# Nanobody side chains against a polymerase beta nucleotidyltransferase domain

The target, from a Bacillota polymerase beta nucleotidyltransferase domain-containing protein: MNFGLKDEDLDELNNLFGRYPEVEKVIIFGSRAMGNYKKGSDVDLAITGKEVTQETINQINYWLNEESSMPYFFDVIQYEQISNESLKQHIEENGYSLPLY

The starting nanobody: QVQLVESGGGSVQAGGSLRLSCAASGNTSSIKTLGWFRQAPGKEREGVAALLIPRGTTYYADSVKGRFTVSLDNAKNTVYLQMNSLKPEDTALYYCAAALFSLSFAWSPDGFYDYWGQGTQVTVSA

Computed backbone of the complex, before any changes:
Amino acid sequence: MNFGLKDEDLDELNNLFGRYPEVEKVIIFGSRAMGNYKKGSDVDLAITGKEVTQETINQINYWLNEESSMPYFFDVIQYEQISNESLKQHIEENGYSLPLY
Amino acid sequence: QVQLVESGGGSVQAGGSLRLSCAASGNTSSIKTLGWFRQAPGKEREGVAALLIPRGTTYYADSVKGRFTVSLDNAKNTVYLQMNSLKPEDTALYYCAAALFSLSFAWSPDGFYDYWGQGTQVTVSA
């Protein structure tokens, strides 16, 4: 399953996240994980990791949306900071861990 | 902690206009989505409009597209709902809501919103 992303997009994500050893998992959620996305749908990512900081999240968001040539808008959040139970449930029920080793 | 206070509700004849305001206070820098909801008597609460922060992307229910406009005044931490060409079907208690996450994938379900105002009544007479 590629969530409407090209193989080269997944490679670029893998390269980026590999620079952040504090990132333990990257979970795609939202419309792309549910399979009902549109051409312009955001790429929603939840990041897990005990050592992940707000700076980690800010740098990743900046790189994906300002430096990358990928034609998507990315919304990157820290899973451990989610307090909304409906959002957690959505991610747990509909999210997929990306194979970004 | 975010607090939301709506104002601007009232009575108006069909075809008229109203502008609702929602003043946000507290930890407003954490807000990523601001939404407007409404609940008519005997009906479930429904999403009306939403605005993503800071990108400014807006969403509207099909029933209000072209008539309602959501906007944000960052300096005042106030979101507005401009309601034009009002119909009796728009009669409802209108709520402002805030979410701490970008809700581009699902802006209209009320369960994704963390903070809510008390509501302001809008009544549209035929």
């Amino acid at each position: 399953m590629n969530f409407g992303l090209k193989d080269e997009d997944l490679d670029e994500l893998n390269n980026l996240f590999g620079r952040y050893p504090e990132v333990e998992k990257v979970i795609i959620f939202g419309s792309r994980a549910m399979g009902n996305y549109k051409k312009g749908s955001d790429v929603d990512l939840a990041i897990t990791g005990k050592e992940v900081t707000q700076e980690t999240i800010n740098q990743i968001n900046y790189w994906l949306n300002e430096e990358s040539s990928m034609p998507y808008f990315f919304d990157v959040i820290q899973y451990e900071q989610i307090s909304n139970e409906s959002l957690k449930q959505h991610i747990e029920e509909n999210g997929y861990s990306l194979p970004l080793y | 902690q975010v607090q939301l206070v709506e104002s601007g509700g009232g009575s108006v004849q069909a075809g008229g206009s109203l502008r609702l305001s929602c003043a946000a206070s507290g930890n407003t820098s954490s807000i990523k989505t601001l939404g407007w909801f409404r609940q008519a008597p005997g009906k479930e609460r429904e999403g009306v409009a939403a605005l993503l922060i800071p990108r400014g992307t807006t969403y509207y229910a099909d029933s209000v597209k072209g008539r309602f406009t959501v906007s944000l005044d960052n300096a005042k931490n106030t979101v507005y709902l401009q309601m034009n060409s009002l119909k009796p079907e728009d009669t409802a208690l209108y709520y402002c809501a805030a979410a701490l996450f970008s809700l581009s994938f699902a802006w209209s379900p009320d369960g994704f919103y963390d903070y809510w105002g008390q509501g302001t009544q809008v009544t549209v007479s035929a």

The site combines a hydrophobic stretch (Phe29, Ile77, Ile82, Leu87), acidic residues (Asp42, Asp44, Asp75) and a polar edge (Asn84, Ser86, His90). The nanobody meets it mainly through its CDR3 loop, with Arg55 reaching in from CDR2. Numbering is sequential along each chain, with no antibody scheme applied. All structures and binding effects here are computed, not measured.

## The hydrophobic stretch and its neighbors

Problem: What does isoleucine in place of the nanobody's Phe101 do?

Solution: It is predicted to diminish binding. Phenylalanine lies against the target's Ile77, Ile82 and Leu87, whereas isoleucine misses Ile82, and the nanobody's Phe105 also loses Leu87. The smaller side chain probably underfills this greasy patch.

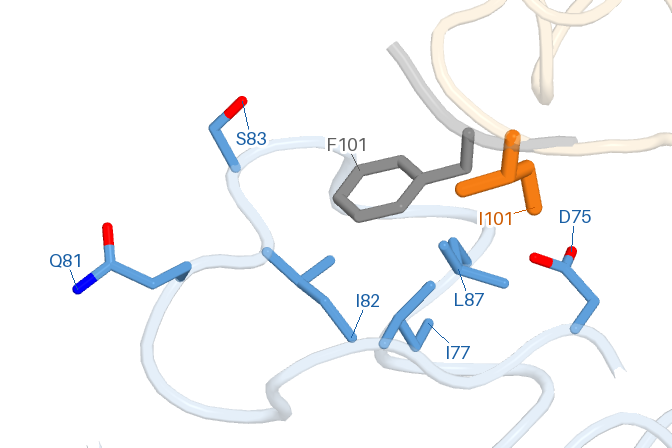
Isoleucine (orange) in place of the nanobody's Phe101 (gray), with target residues including Ile77, Ile82 and Leu87 in blue. The close-ups each come from a single predicted structure, whose polar contacts are dashed; the text follows the consensus of the predictions, so the two can differ.

Problem: How does the nanobody fare with asparagine in place of Arg55, lysine in place of Ser104 and tyrosine in place of Phe112?

Solution: It comes out far behind in the prediction. The original residues form a salt bridge and a hydrogen bond with the target's Asp42 and cover its Ser86, Leu87 and His90. The variant cannot be placed reliably, and no single swap can be blamed.

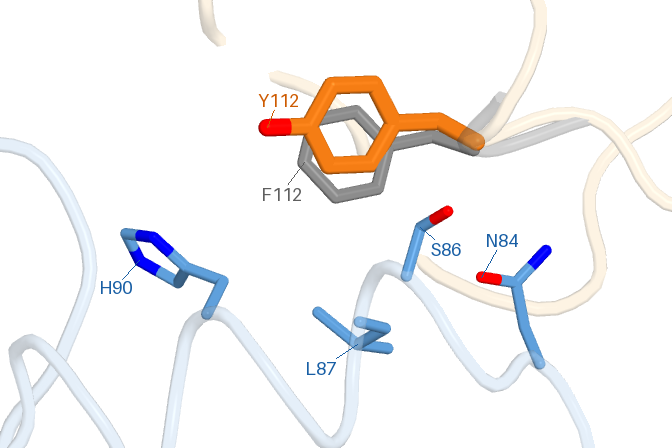
Tyrosine in place of Phe112, overlaid on the earlier pose near the target's Asn84, Ser86, Leu87 and His90.

Problem: What about tryptophan in place of the nanobody's Phe101?

Solution: Predicted affinity is higher, making this the best design so far. Tryptophan keeps the target's Ile77, Ile82 and Leu87, and its broader ring plausibly covers them more fully.

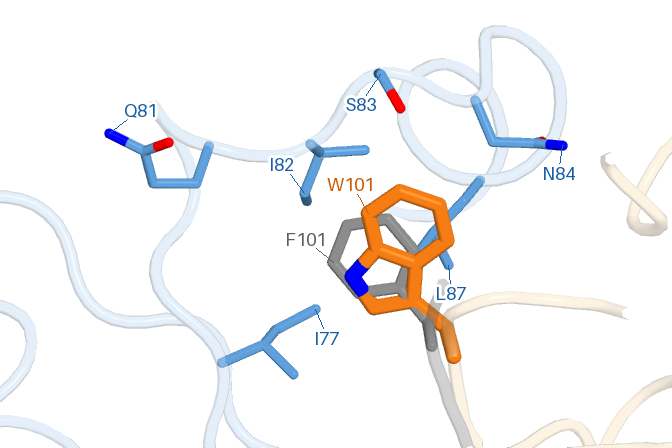
Tryptophan in place of Phe101, by the target's Ile77, Gln81, Ile82 and Leu87.

## CDR3 along the polar edge and the aspartates

Problem: What follows from proline in place of the nanobody's Gly111?

Solution: The swap is computed to be strongly unfavorable. Glycine's backbone hydrogen-bonds to the target's Asn84 and Ser86, while proline keeps only Asn84. Proline lacks a backbone NH and restricts the loop, which may be costly in this setting.

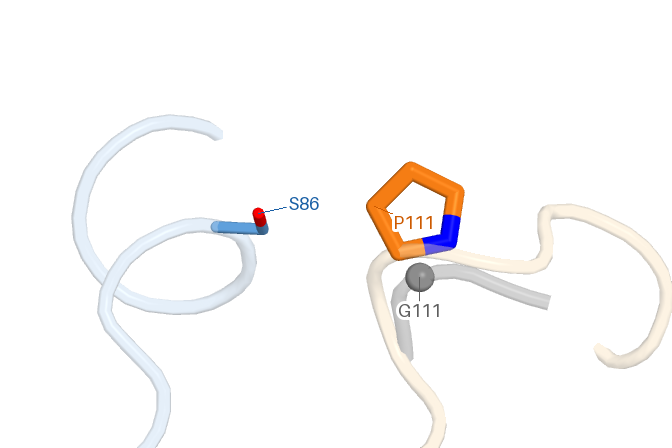
Proline in place of Gly111, near the target's Ser86.

Problem: What if the nanobody has leucine in place of Ser102, glycine in place of Ser104 and leucine in place of Phe105?

Solution: Predicted affinity is much lower, and no dependable pose emerges. The swaps remove a hydroxyl bonded to the target's Asp42 and a ring spanning its Phe29, Gly30, Ser31, Met34, Leu87 and His90. Either loss could matter, as could the added bulk at 102.

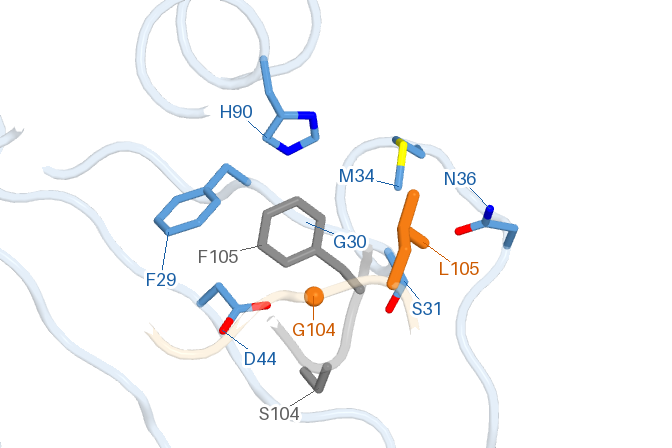
Leucine in place of Phe105 and glycine in place of Ser104, overlaid on the earlier pose near the target's Phe29, Asp44 and His90.

Problem: And threonine in place of the nanobody's Ser102?

Solution: This variant falls far behind in the prediction. In the best design so far, serine only grazes the target's Asp42 and Asp75, yet an added methyl group leaves the pose uncertain. Branching next to the backbone may disturb the loop.

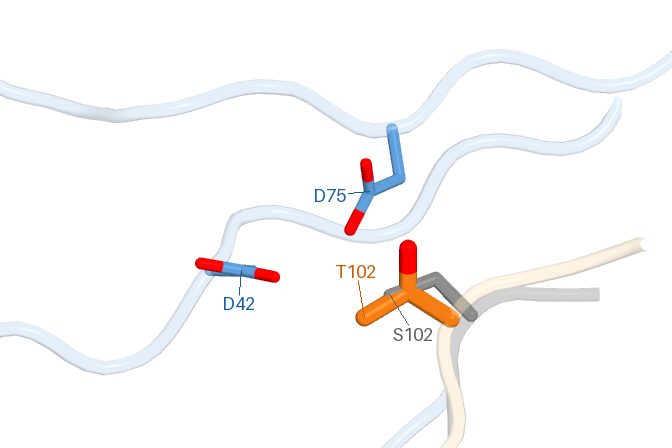
Threonine in place of Ser102, by the target's Asp42 and Asp75.

## Around the contact surface

Problem: What happens with glycine in place of the nanobody's Ala99?

Solution: It is predicted to diminish binding sharply. Neither residue holds a lasting contact with the target, but the nanobody's Leu103 now meets the target's Phe29 and Leu87, while its Phe105 loses Leu87. That suggests a rearranged CDR3.

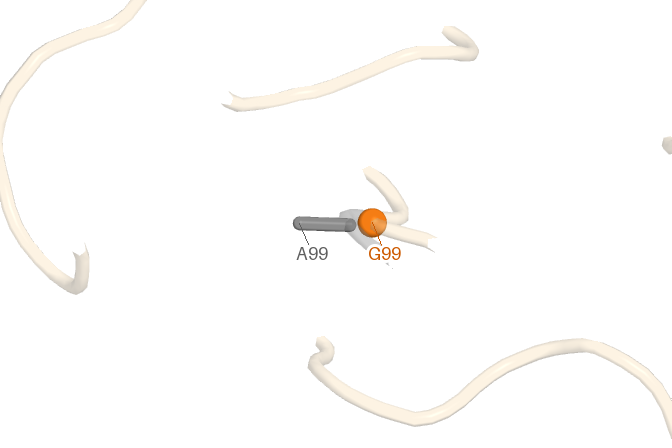
Glycine in place of Ala99, with no target residue close enough to draw.

Problem: Where does the nanobody land with asparagine in place of Lys32, proline in place of Arg55 and tryptophan in place of Tyr113?

Solution: The combination is computed to be very unfavorable, with no trustworthy pose. Lys32 in CDR1 and Tyr113 in CDR3 had little or no target contact. Losing Arg55's salt bridge to the target's Asp42 is a plausible cause, though not isolated here.

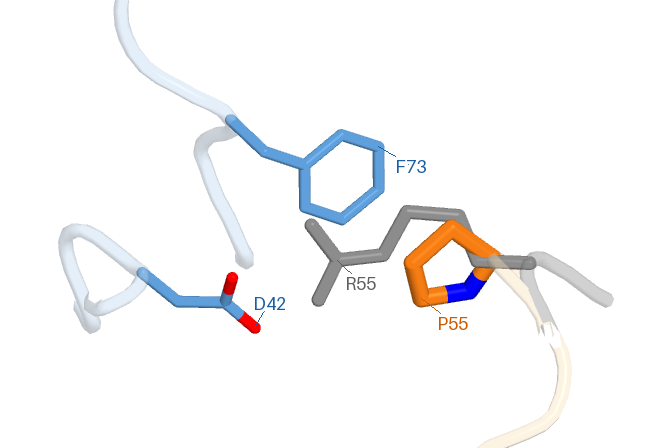
Proline in place of Arg55, overlaid on the earlier pose by the target's Asp42 and Phe73.

Problem: What does glutamate in place of the nanobody's Pro109 do?

Solution: It comes out ahead in the prediction and joins Trp101 in the best design so far. Neither residue at this CDR3 position consistently touches the target, so contacts do not explain the gain.

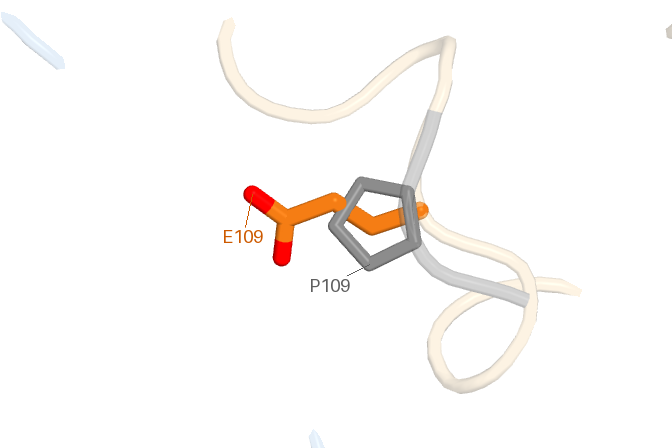
Glutamate in place of Pro109, with no target residue close enough to draw.

Problem: What comes of giving the nanobody glycine in place of Ala99, asparagine in place of Ser102 and proline in place of Gly111?

Solution: The trio is predicted to boost binding, and all three carry forward. Asn102 hydrogen-bonds to the target's Asp42 and rests against Asp75, both of which serine only brushed. Gly99 still makes no steady contact, and Pro111 again keeps the target's Asn84 but loses Ser86. Those two swaps each fared badly alone, before Glu109 arrived, so context evidently matters. Asparagine's amide suits the aspartates, but it was never tried separately.

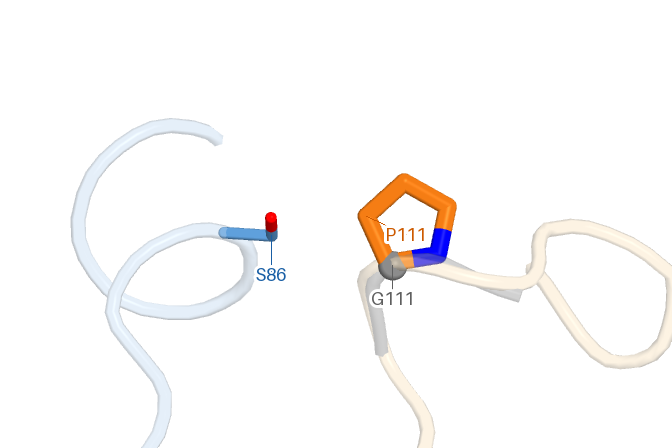
Proline in place of Gly111 in this combined variant, near the target's Ser86.

## Around Asp42 and His90

Problem: How about phenylalanine in place of Leu52, isoleucine in place of Arg55 and leucine in place of Phe112 in the nanobody?

Solution: Predicted affinity is far lower. In CDR2, Phe52 and Ile55 both touch the target's Phe73, but its Asp42 loses the salt bridge and the hydrogen bond from the nanobody's Ser104. Leu112 also falls short of the target's His90. The new hydrophobic contact apparently cannot cover these combined losses.

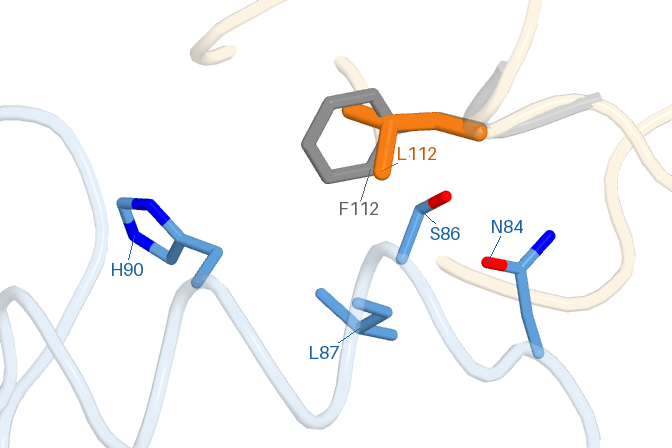
Leucine in place of Phe112, by the target's Asn84, Ser86, Leu87 and His90.

Problem: What is the effect of phenylalanine in place of the nanobody's Ser104?

Solution: It is computed to be highly unfavorable. A hydrogen bond to the target's Asp42 gives way to a ring pressed against Ser41, Asp42 and Asp44. This likely shields carboxylates from water without offering them a donor.

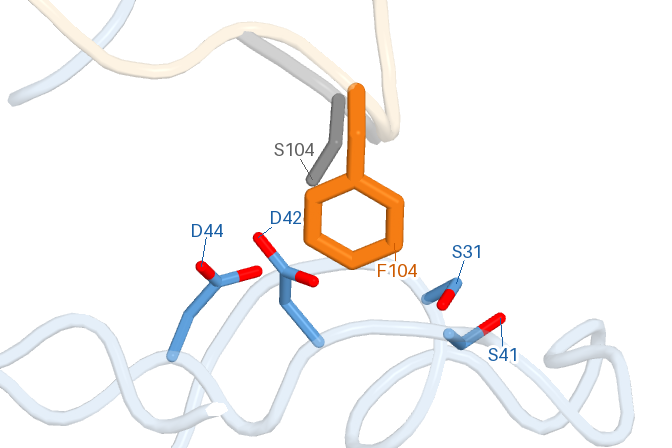
Phenylalanine in place of Ser104, among the target's Ser31, Ser41, Asp42 and Asp44.

Problem: What if the nanobody carries methionine in place of Leu100, asparagine in place of Ser104 and leucine in place of Phe112?

Solution: It comes out behind in the prediction. Asn104 hydrogen-bonds to the target's Asp42 and Asp44, but Met100 gives up a faint touch on Ser83, and Leu112 again misses His90. The lost ring may outweigh the added bond, though the effects cannot be separated.

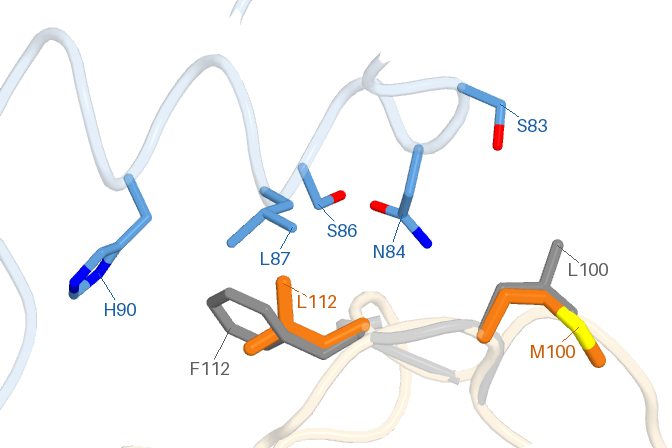
Leucine in place of Phe112 and methionine in place of Leu100, near the target's Ser83, Asn84, Leu87 and His90.

## The contacts at Phe29, Phe73 and Asn84

Problem: How do valine in place of Phe105, leucine in place of Tyr113 and serine in place of Asp114 affect the nanobody?

Solution: They are predicted to diminish binding greatly, and the pose becomes unreliable. Phe105 had stretched from the target's Phe29 to His90, Tyr113 had skimmed Asn84, and Asp114 had hydrogen-bonded to it. Valine is probably too short for that span, but the blame may be shared.

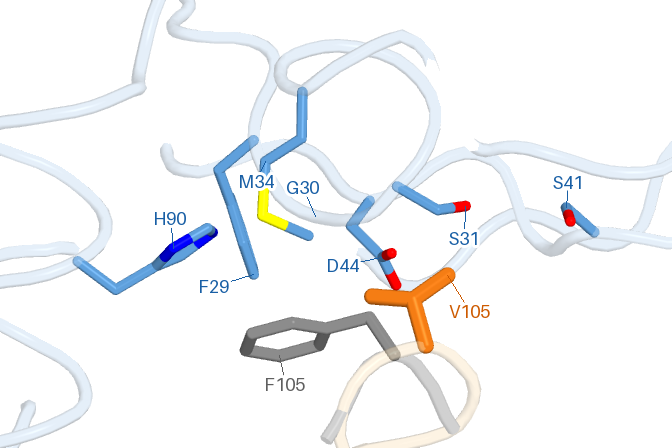
Valine in place of Phe105, overlaid on the earlier pose near the target's Phe29, Gly30, Ser31 and His90.

Problem: What does leucine in place of the nanobody's Arg55 do?

Solution: Predicted affinity is lower. Leucine preserves contact with the target's Phe73 but cannot form the salt bridge to Asp42, suggesting that arginine's charge contributes.

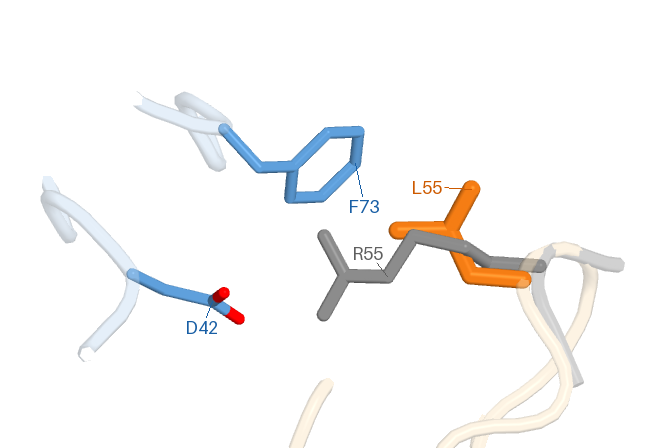
Leucine in place of Arg55, by the target's Asp42 and Phe73.

Problem: And leucine in place of the nanobody's Asp114?

Solution: The prediction puts it far behind. The target's Asn84 loses its hydrogen bonds to both Asp114 and the backbone of the nanobody's Phe112. The aspartate seems to help hold that stretch of loop in position.

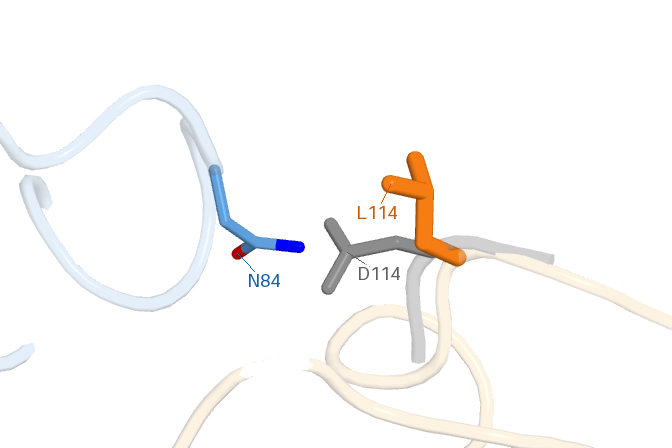
Leucine in place of Asp114, near the target's Asn84.

## The whole interface

The best design overall carries Gly99, Trp101, Asn102, Glu109 and Pro111. It has a confidently modelled interface and comes out far ahead of the start in the prediction.

Its sequence: QVQLVESGGGSVQAGGSLRLSCAASGNTSSIKTLGWFRQAPGKEREGVAALLIPRGTTYYADSVKGRFTVSLDNAKNTVYLQMNSLKPEDTALYYCAAGLWNLSFAWSEDPFYDYWGQGTQVTVSA

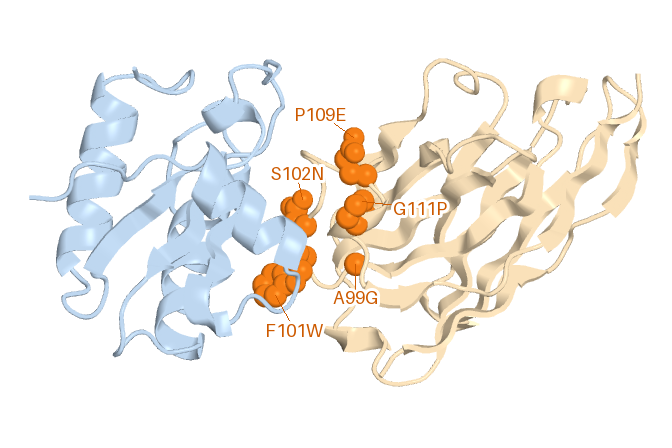
The final complex, with the target pale blue, the nanobody pale orange and side chains that differ from the start as orange spheres.

The predictions favor three aromatic side chains on the nanobody around the target's Leu87. Trp101 also covers Ile77, Gln81 and Ile82, Phe105 reaches Phe29, Gly30, Ser31 and His90, and Phe112 meets Ser86 and His90. The case is clearest at 101, since the other two were changed only in combinations.

At the target's Asp42, they favor positive charge and compact hydrogen-bond donors, supplied by the nanobody's Arg55, Asn102 and Ser104. The target's Asn84 pairs with the nanobody's Asp114 and its backbone at 111 and 112.

The predictions argue against shrinking the aromatics, branching at 102, or putting hydrophobic residues at 55, 104 or 114. Gly99 and Pro111 are favored only as part of the combination that includes Asn102 and Glu109.